The binder covered a helix and its neighboring loops on an SMI1/KNR4 family protein from Streptomyces, a surface where nonpolar side chains lay among charged ones. All structures and binding outcomes described here were computed, not measured.

The target, possibly one domain of the protein: MNNHIETLRALLPLGEPRGGRMDWGRVEAGICSSLPRDYKELIDSCGGGLVDEYLLLLEPGSSHRAYDLERVLGQRLEANEILWDLEPPPPEVTEDNARLIPWATTDNGEYLYWAAAKGVPPEEWRVLINDASSTVWETYGMTCTEFLASVLNRNITSNILWSRFPLEEHTFRSVREM

The starting 67-residue minibinder: RLAAEVEERLRARGIPTDKFAPDIVEVPVPDFTAYFFERDGEVKFWVKRGDEKSIVDWDELEALLDQ

Co-folded model of the target and the binder:
């Protein structure tokens, strides 16, 4: 199994595993992209939710609009079309022809994406972080579960994410409980 | 700050803005597509008329609104 999910369960109070599984075939057809296996396993396990009162883990088709990966994807495609008329996209977009697929947001306008480069397996996609109010990007050669575990363990620190994240005592609030 | 000032000016013209995204505000007008956002201490306006896209300043936006 993916050991980063076990690490996340040790770090976060994810609660009882979900009883149902998402129809990933329908999700992937709807967004015209495959998604990484570790993300799918994470969402099947705990759904989307709020990490450390700051980071919104997205879930496709969430009943809570702010947590709906499909809605955020559409929103960011339109937003980035506007912004990239003024400023250059990150190199992954211009040089690697990557599509940016968001997997998390924050309550402060930061976005966490995969750089879905053409011809690259989803398990090899990099994580990108952007403060939507700036032109600064960070790139991590990690899966989303590895990135999340690493930042919660303070093994890495983002200069874009809020300086008080992660919390000393980690929390998770499932969208189901919202 | 700068975004709030622009929203107030638009509201004074009868244009209630909507937040399109945390970083982008929609300017609801009937004849073209318009958004604004803040970059490097400045407010920029993105305007689309048919297939033409442009970045304009406040005076240019006002001219479009007045036609």
């Amino acid at each position: 199994m993916n050991n980063h999910i076990e690490t996340l369960r040790a770090l976060l109070p994810l609660g009882e595993p979900r009883g149902g599984r998402m129809d990933w075939g329908r999700v992937e057809a709807g967004i015209c992209s495959s998604l990484p296996r570790d993300y799918k396993e994470l969402i099947d396990s705990c759904g989307g939710g709020l990490v450390d009162e700051y980071l919104l883990l997205l879930e496709p088709g969430s009943s809570h609009r702010a947590y709906d990966l499909e809605r955020v994807l559409g929103q960011r495609l339109e937003a980035n079309e506007i912004l990239w008329d003024l400023e250059p996209p990150p190199p992954e977009v211009t040089e690697d022809n990557a599509r940016l697929i968001p997997w998390a947001t924050t309550d402060n306008g930061e976005y966490l994406y995969w750089a879905a480069a053409k011809g690259v397996p989803p398990e090899e996609w990099r994580v990108l972080i952007n403060d939507a109010s700036s032109t600064v990007w960070e790139t991590y050669g990690m899966t989303c579960t590895e990135f999340l575990a690493s930042v919660l363990n303070r093994n890495i620190t983002s200069n874009i994410l809020w300086s008080r994240f992660p919390l000393e005592e980690h929390t998770f609030r499932s969208v189901r409980e919202m | 700050r700068l975004a709030a000032e622009v929203e107030e000016r638009l509201r004074a013209r009868g244009i209630p803005t909507d937040k399109f995204a945390p970083d982008i505000v929609e300017v609801p007008v009937p004849d073209f597509t318009a958004y604004f956002f803040e970059r490097d201490g400045e407010v920029k306006f993105w305007v689309k008329r048919g297939d033409e896209k442009s970045i304009v300043d406040w005076d240019e936006l006002e001219a479009l609104l007045d036609q």

Residues numbered up to 67 belong to the binder, and all higher numbers to the target. The starting design was the first baseline.

The first step was F20V/I24K/K53Y. Phe20 lay against Glu78 and Ala79, Ile24 against Ala79, Ile82 and Leu83, and Lys53 formed salt bridges with Glu81 and Asp85. When these swaps were modeled, the complex was destabilized. No reliable pose emerged, perhaps because a charge entered a nonpolar patch while the salt bridges disappeared.

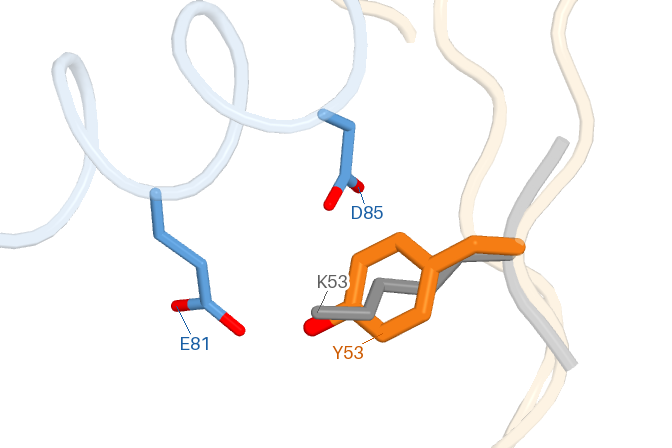
K53Y overlaid on the earlier pose near Glu81 and Asp85, with the old side chain gray, the new one orange and target residues blue. The close-ups each come from a single predicted structure, whose polar contacts are dashed; the text counts only contacts that most of the models share.

F20Y/Y35D/K53N again changed Phe20 and Lys53, along with Tyr35, which rested on Ile82. Predicted binding was impaired, and the binder's placement was uncertain. Aspartate is a poor partner for isoleucine, and asparagine cannot form salt bridges.

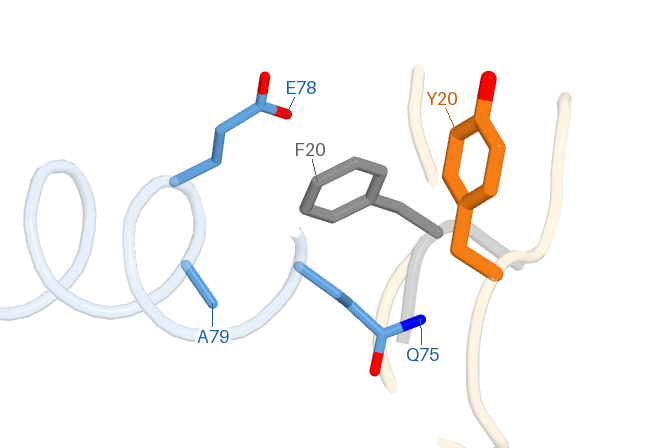
F20Y overlaid on the earlier pose near Gln75, Glu78 and Ala79.

Next came D23E/W46R. Asp23, in a loop, paired with Arg76 and touched Ala132; Trp46 lay on Ile82 and hydrogen-bonded to Asp85. In the prediction, this pair roughly matched the baseline, and it was not kept. The longer Glu23 held Arg76 and also reached Leu83, while Arg46 retained Ile82 and formed a salt bridge with Asp85. Each apparently preserved its predecessor's role.

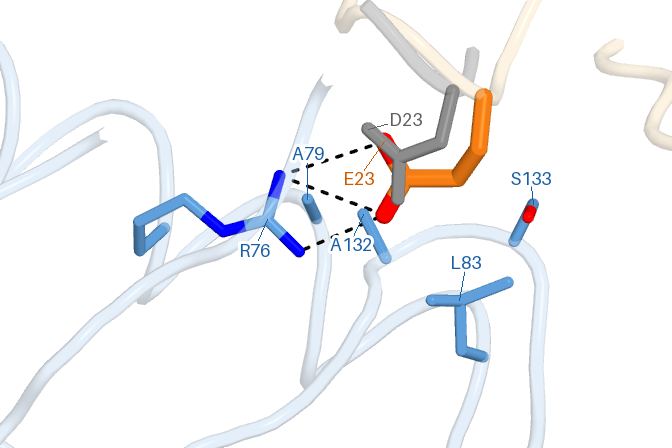
D23E beside Arg76, Leu83 and Ala132.

D23E/I24N/E38D combined the same loop swap with changes to Ile24, on the nonpolar patch, and Glu38, which grazed Ser133. The net prediction was poorer binding, without a dependable pose. Since Glu23 had just been tolerated, the polar Asn24 was the likelier culprit.

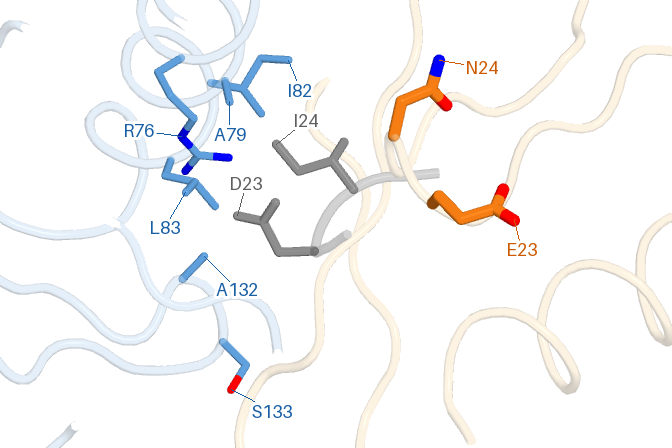
D23E/I24N overlaid on the earlier pose near Arg76, Ala79, Ile82 and Leu83.

D23E/I24L again replaced the partner of Arg76 and the isoleucine over Ala79, Ile82 and Leu83. The variant behaved as an improved binder in the model and became the baseline. Glu23 bridged to Arg76 and touched Leu83 and Ala132, while Leu24 covered Ala79 and Ile82. Phe37 lost contact with Ile82, and Arg39 with Leu86. Keeping position 24 nonpolar probably mattered, though neither swap was tested alone.

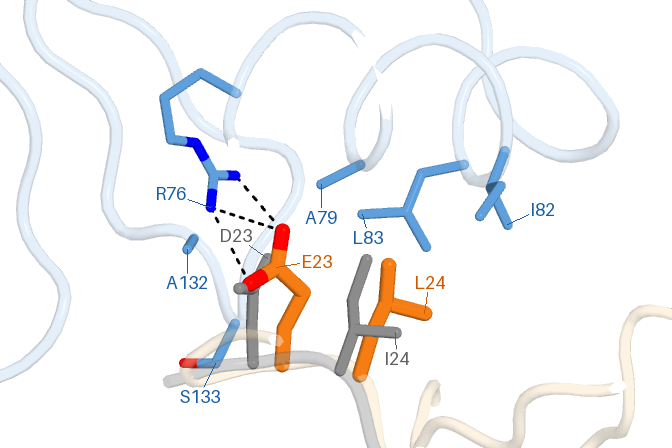
D23E/I24L beside Arg76, Ala79, Ile82 and Leu83.

W46F/K53L replaced Trp46, on Ile82 and Asp85, and Lys53, now only brushing Glu81 and Asp85. The model estimated that binding was greatly diminished and gave no trustworthy pose. Neither new side chain could donate a hydrogen bond to the helix's carboxylates, a plausible cause.

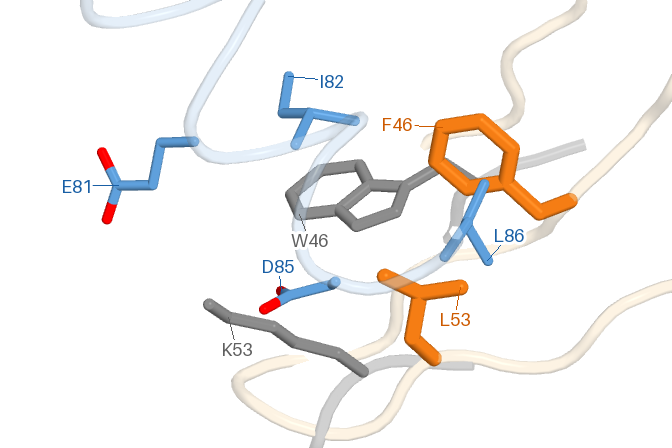
W46F/K53L beside Glu81, Ile82, Asp85 and Leu86.

F20W/P22N/E23M altered Phe20 on Gln75 and Glu78, Pro22 on Gly109 and Tyr111, and Glu23 at Arg76. Once these were modeled, the complex was strongly destabilized and its geometry unresolved. Methionine removed the charge pairing, and losing proline may have loosened the loop.

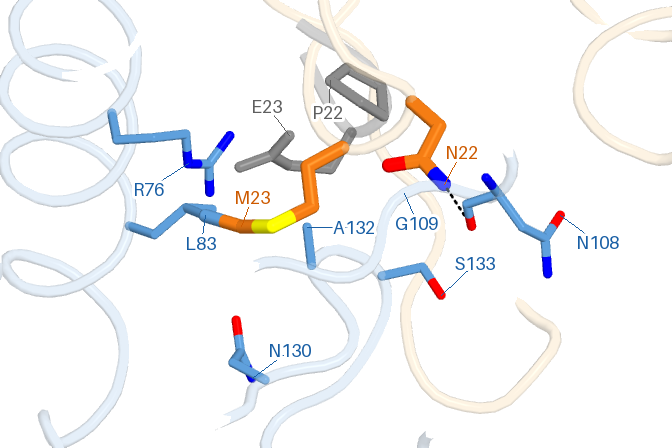
P22N/E23M near Arg76, Leu83, Gly109 and Ala132.

K44I/K53Y exchanged lysines that only skimmed the target, Lys44 at Leu86 and Lys53 at Glu81 and Asp85. Predicted binding was severely impaired, with no settled pose. Such light contacts hardly explained it, although positive charge can attract an acidic surface from a distance.

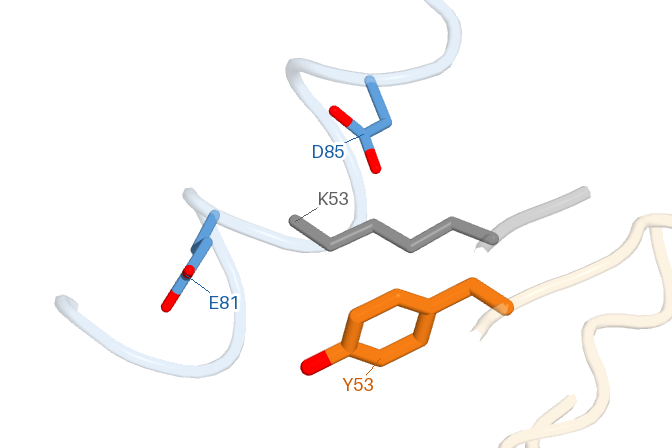
K53Y beside Glu81 and Asp85.

P22M/R39I changed Pro22, against Gly109 and Tyr111, and Arg39, which paired with Glu87 and hydrogen-bonded to the backbone of Ala132 and Ser133. The pair fell far below the baseline in predicted binding and could not be placed reliably. Isoleucine could replace none of arginine's polar bonds, though the proline swap may also have hurt.

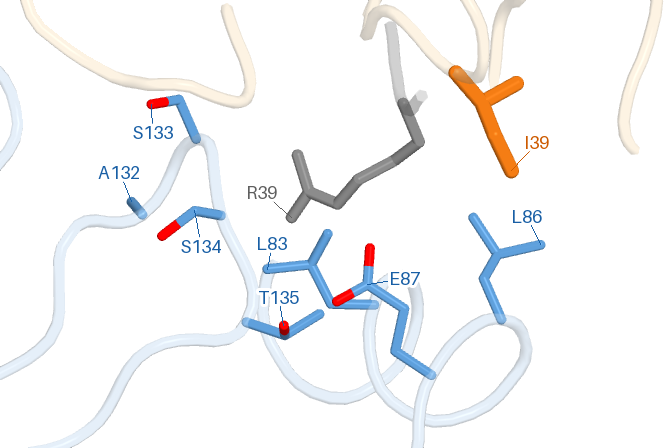
R39I near Glu87, Ala132, Ser133 and Ser134.

E23R/K53W replaced Glu23 at Arg76 and Lys53 near Glu81 and Asp85. The computed verdict was much poorer binding, with the pose in doubt. Arginine at position 23 would probably repel Arg76, and the lysine's charge was lost too.

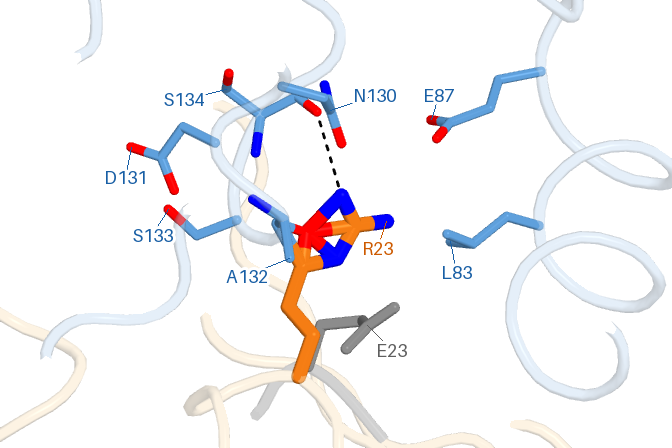
E23R near Leu83, Glu87, Ala132 and Ser133.

A21L/E23V changed Ala21, which touched Gln75, and again Glu23, the partner of Arg76. In the model the variant behaved as a badly compromised binder lacking a clear pose. Valine could not form the salt bridge, and leucine may have crowded the helix.

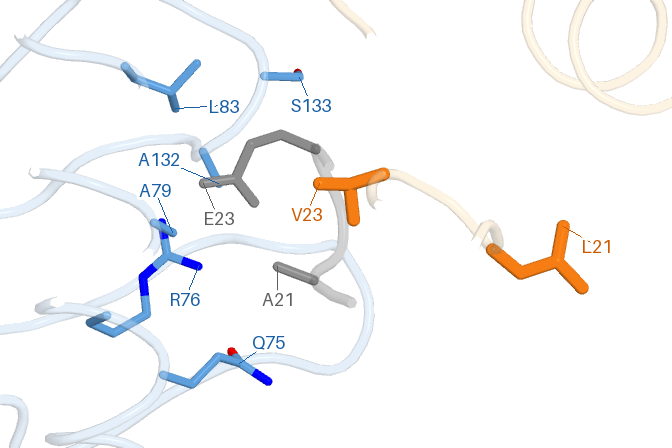
A21L/E23V overlaid on the earlier pose near Gln75, Arg76 and Ala79.

D18E/F37L involved Asp18, which had no steady target contact, and Phe37, a strand residue on Leu83 and Leu86. The model estimated a large boost in binding, and this became the baseline. Glu18 stayed off the interface and Leu37 touched only Leu86, but Arg39 gained a hydrogen bond to the Ser134 backbone and Trp46 reached Leu86. The smaller leucine may have let its neighbors settle closer, though its effect was not isolated.

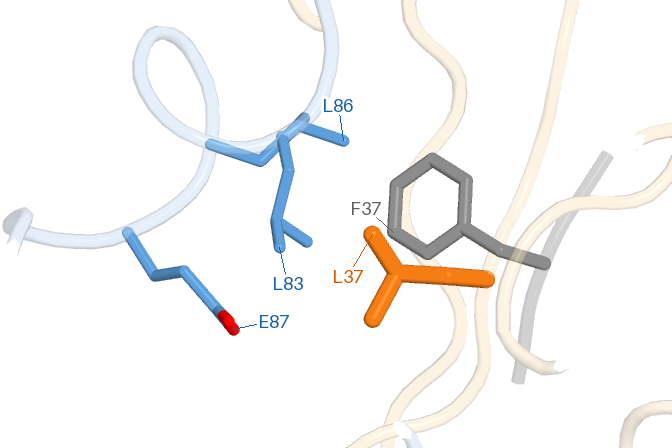
F37L beside Leu83, Leu86 and Glu87.

L24E/K44W replaced Leu24, on Ala79 and Ile82, and Lys44, now hydrogen-bonded to the Leu86 backbone. Modeling left the complex greatly destabilized, with no credible pose. Like lysine and asparagine before it, glutamate probably suited the nonpolar patch poorly, and tryptophan may have disrupted the bond to Leu86.

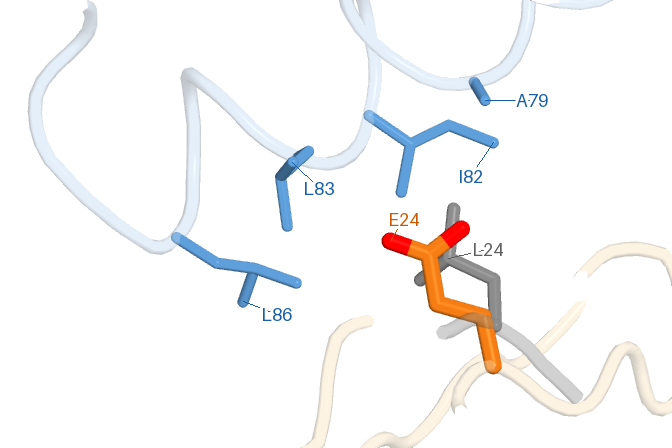
L24E overlaid on the earlier pose near Ala79, Ile82 and Leu83.

A21Y/E23D changed Ala21, in light contact with Arg76 and Ala79, and Glu23, still paired with Arg76. Binding was predicted to be sharply impaired, and the pose was unreliable. Aspartate had made that salt bridge in the starting design, so the bulky tyrosine was suspect, although the shorter acid's reach may also have mattered.

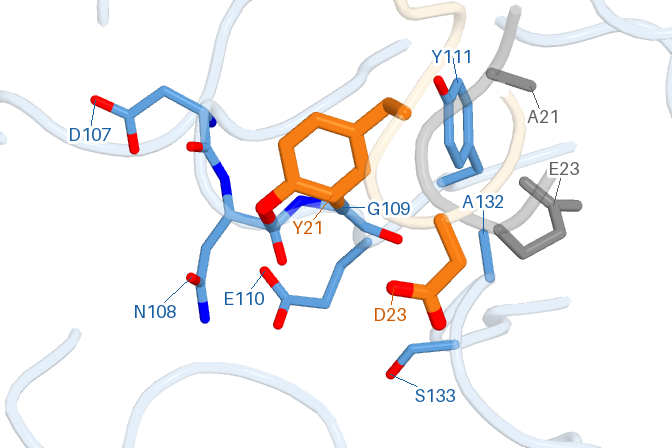
A21Y/E23D near Gly109, Tyr111, Ala132 and Ser133.

E23Q/I55F altered Glu23 at Arg76 and Ile55, which lay on Leu86. These swaps greatly underperformed the baseline in the prediction and yielded no firm pose. Glutamine kept glutamate's shape without its charge, again suggesting a need for the salt bridge, but phenylalanine's bulk could also have been responsible.

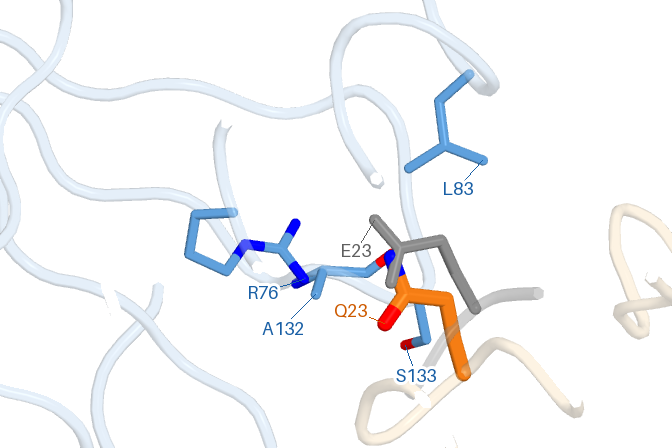
E23Q beside Arg76, Leu83 and Ala132.

W46R/D51E/L64I changed Trp46, on Ile82, Asp85 and Leu86, together with Asp51 and Leu64, neither in steady contact with the target. The overall prediction was improved binding, and all were carried forward. Arg46 kept that packing and formed salt bridges with Glu81 and Asp85, while Ile55 gained contact with Asp85. As the only swap at the interface, arginine was the likeliest contributor, though it had brought no net gain alongside D23E earlier.

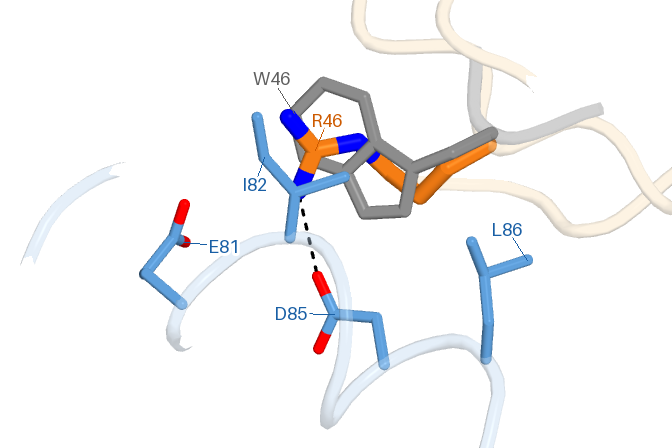
W46R beside Glu81, Ile82, Asp85 and Leu86.

P28K/W58F changed Pro28 in a loop and Trp58 in a binder helix, neither of which steadily touched the target. The variant behaved as a better binder in the model and became the baseline. The new residues also stayed off the interface, so contacts did not explain the gain.

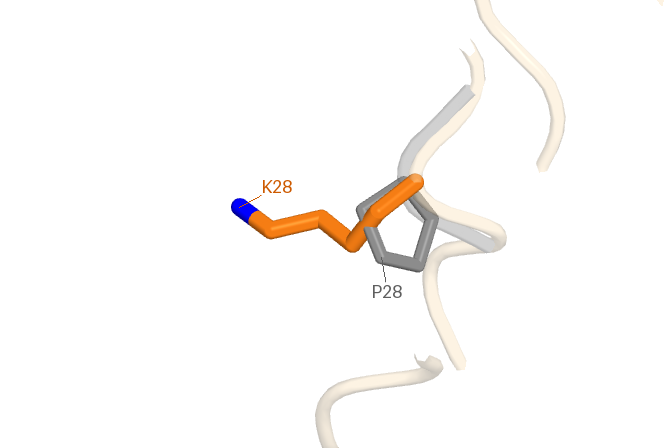
P28K, with no target residue close enough to be drawn.

This design was the best overall, with a confidently modeled interface and far better predicted binding than the start. It carried D18E/D23E/I24L/P28K/F37L/W46R/D51E/W58F/L64I.

Its sequence: RLAAEVEERLRARGIPTEKFAPELVEVKVPDFTAYFLERDGEVKFRVKRGEEKSIVDFDELEAILDQ

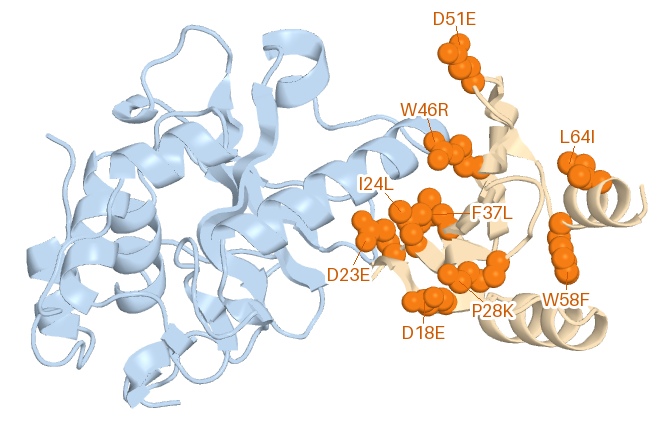
The final complex, with the target pale blue, the binder pale orange and side chains that differ from the start as orange spheres.

For this target, the predictions favored a nonpolar center ringed by complementary charges. Leucines at binder positions 24 and 37, supported by Phe20, Tyr35 and Ile55, covered Ala79, Ile82, Leu83 and Leu86, while Pro22 rested on Gly109 and Tyr111. Around them, the preferred arrangement was glutamate at 23 facing Arg76, arginine at 39 engaging Glu87 and the backbone from Ala132 to Ser134, lysine at 44 bonding to the Leu86 backbone, and Arg46 and Lys53 meeting Glu81 and Asp85. The predictions argued against polar or charged residues at 24, loss of the acid at 23, bulky residues at 21, and loss of the positive charge at 39, 44 or 53. Because every step combined swaps, these preferences remained inferences about the individual positions.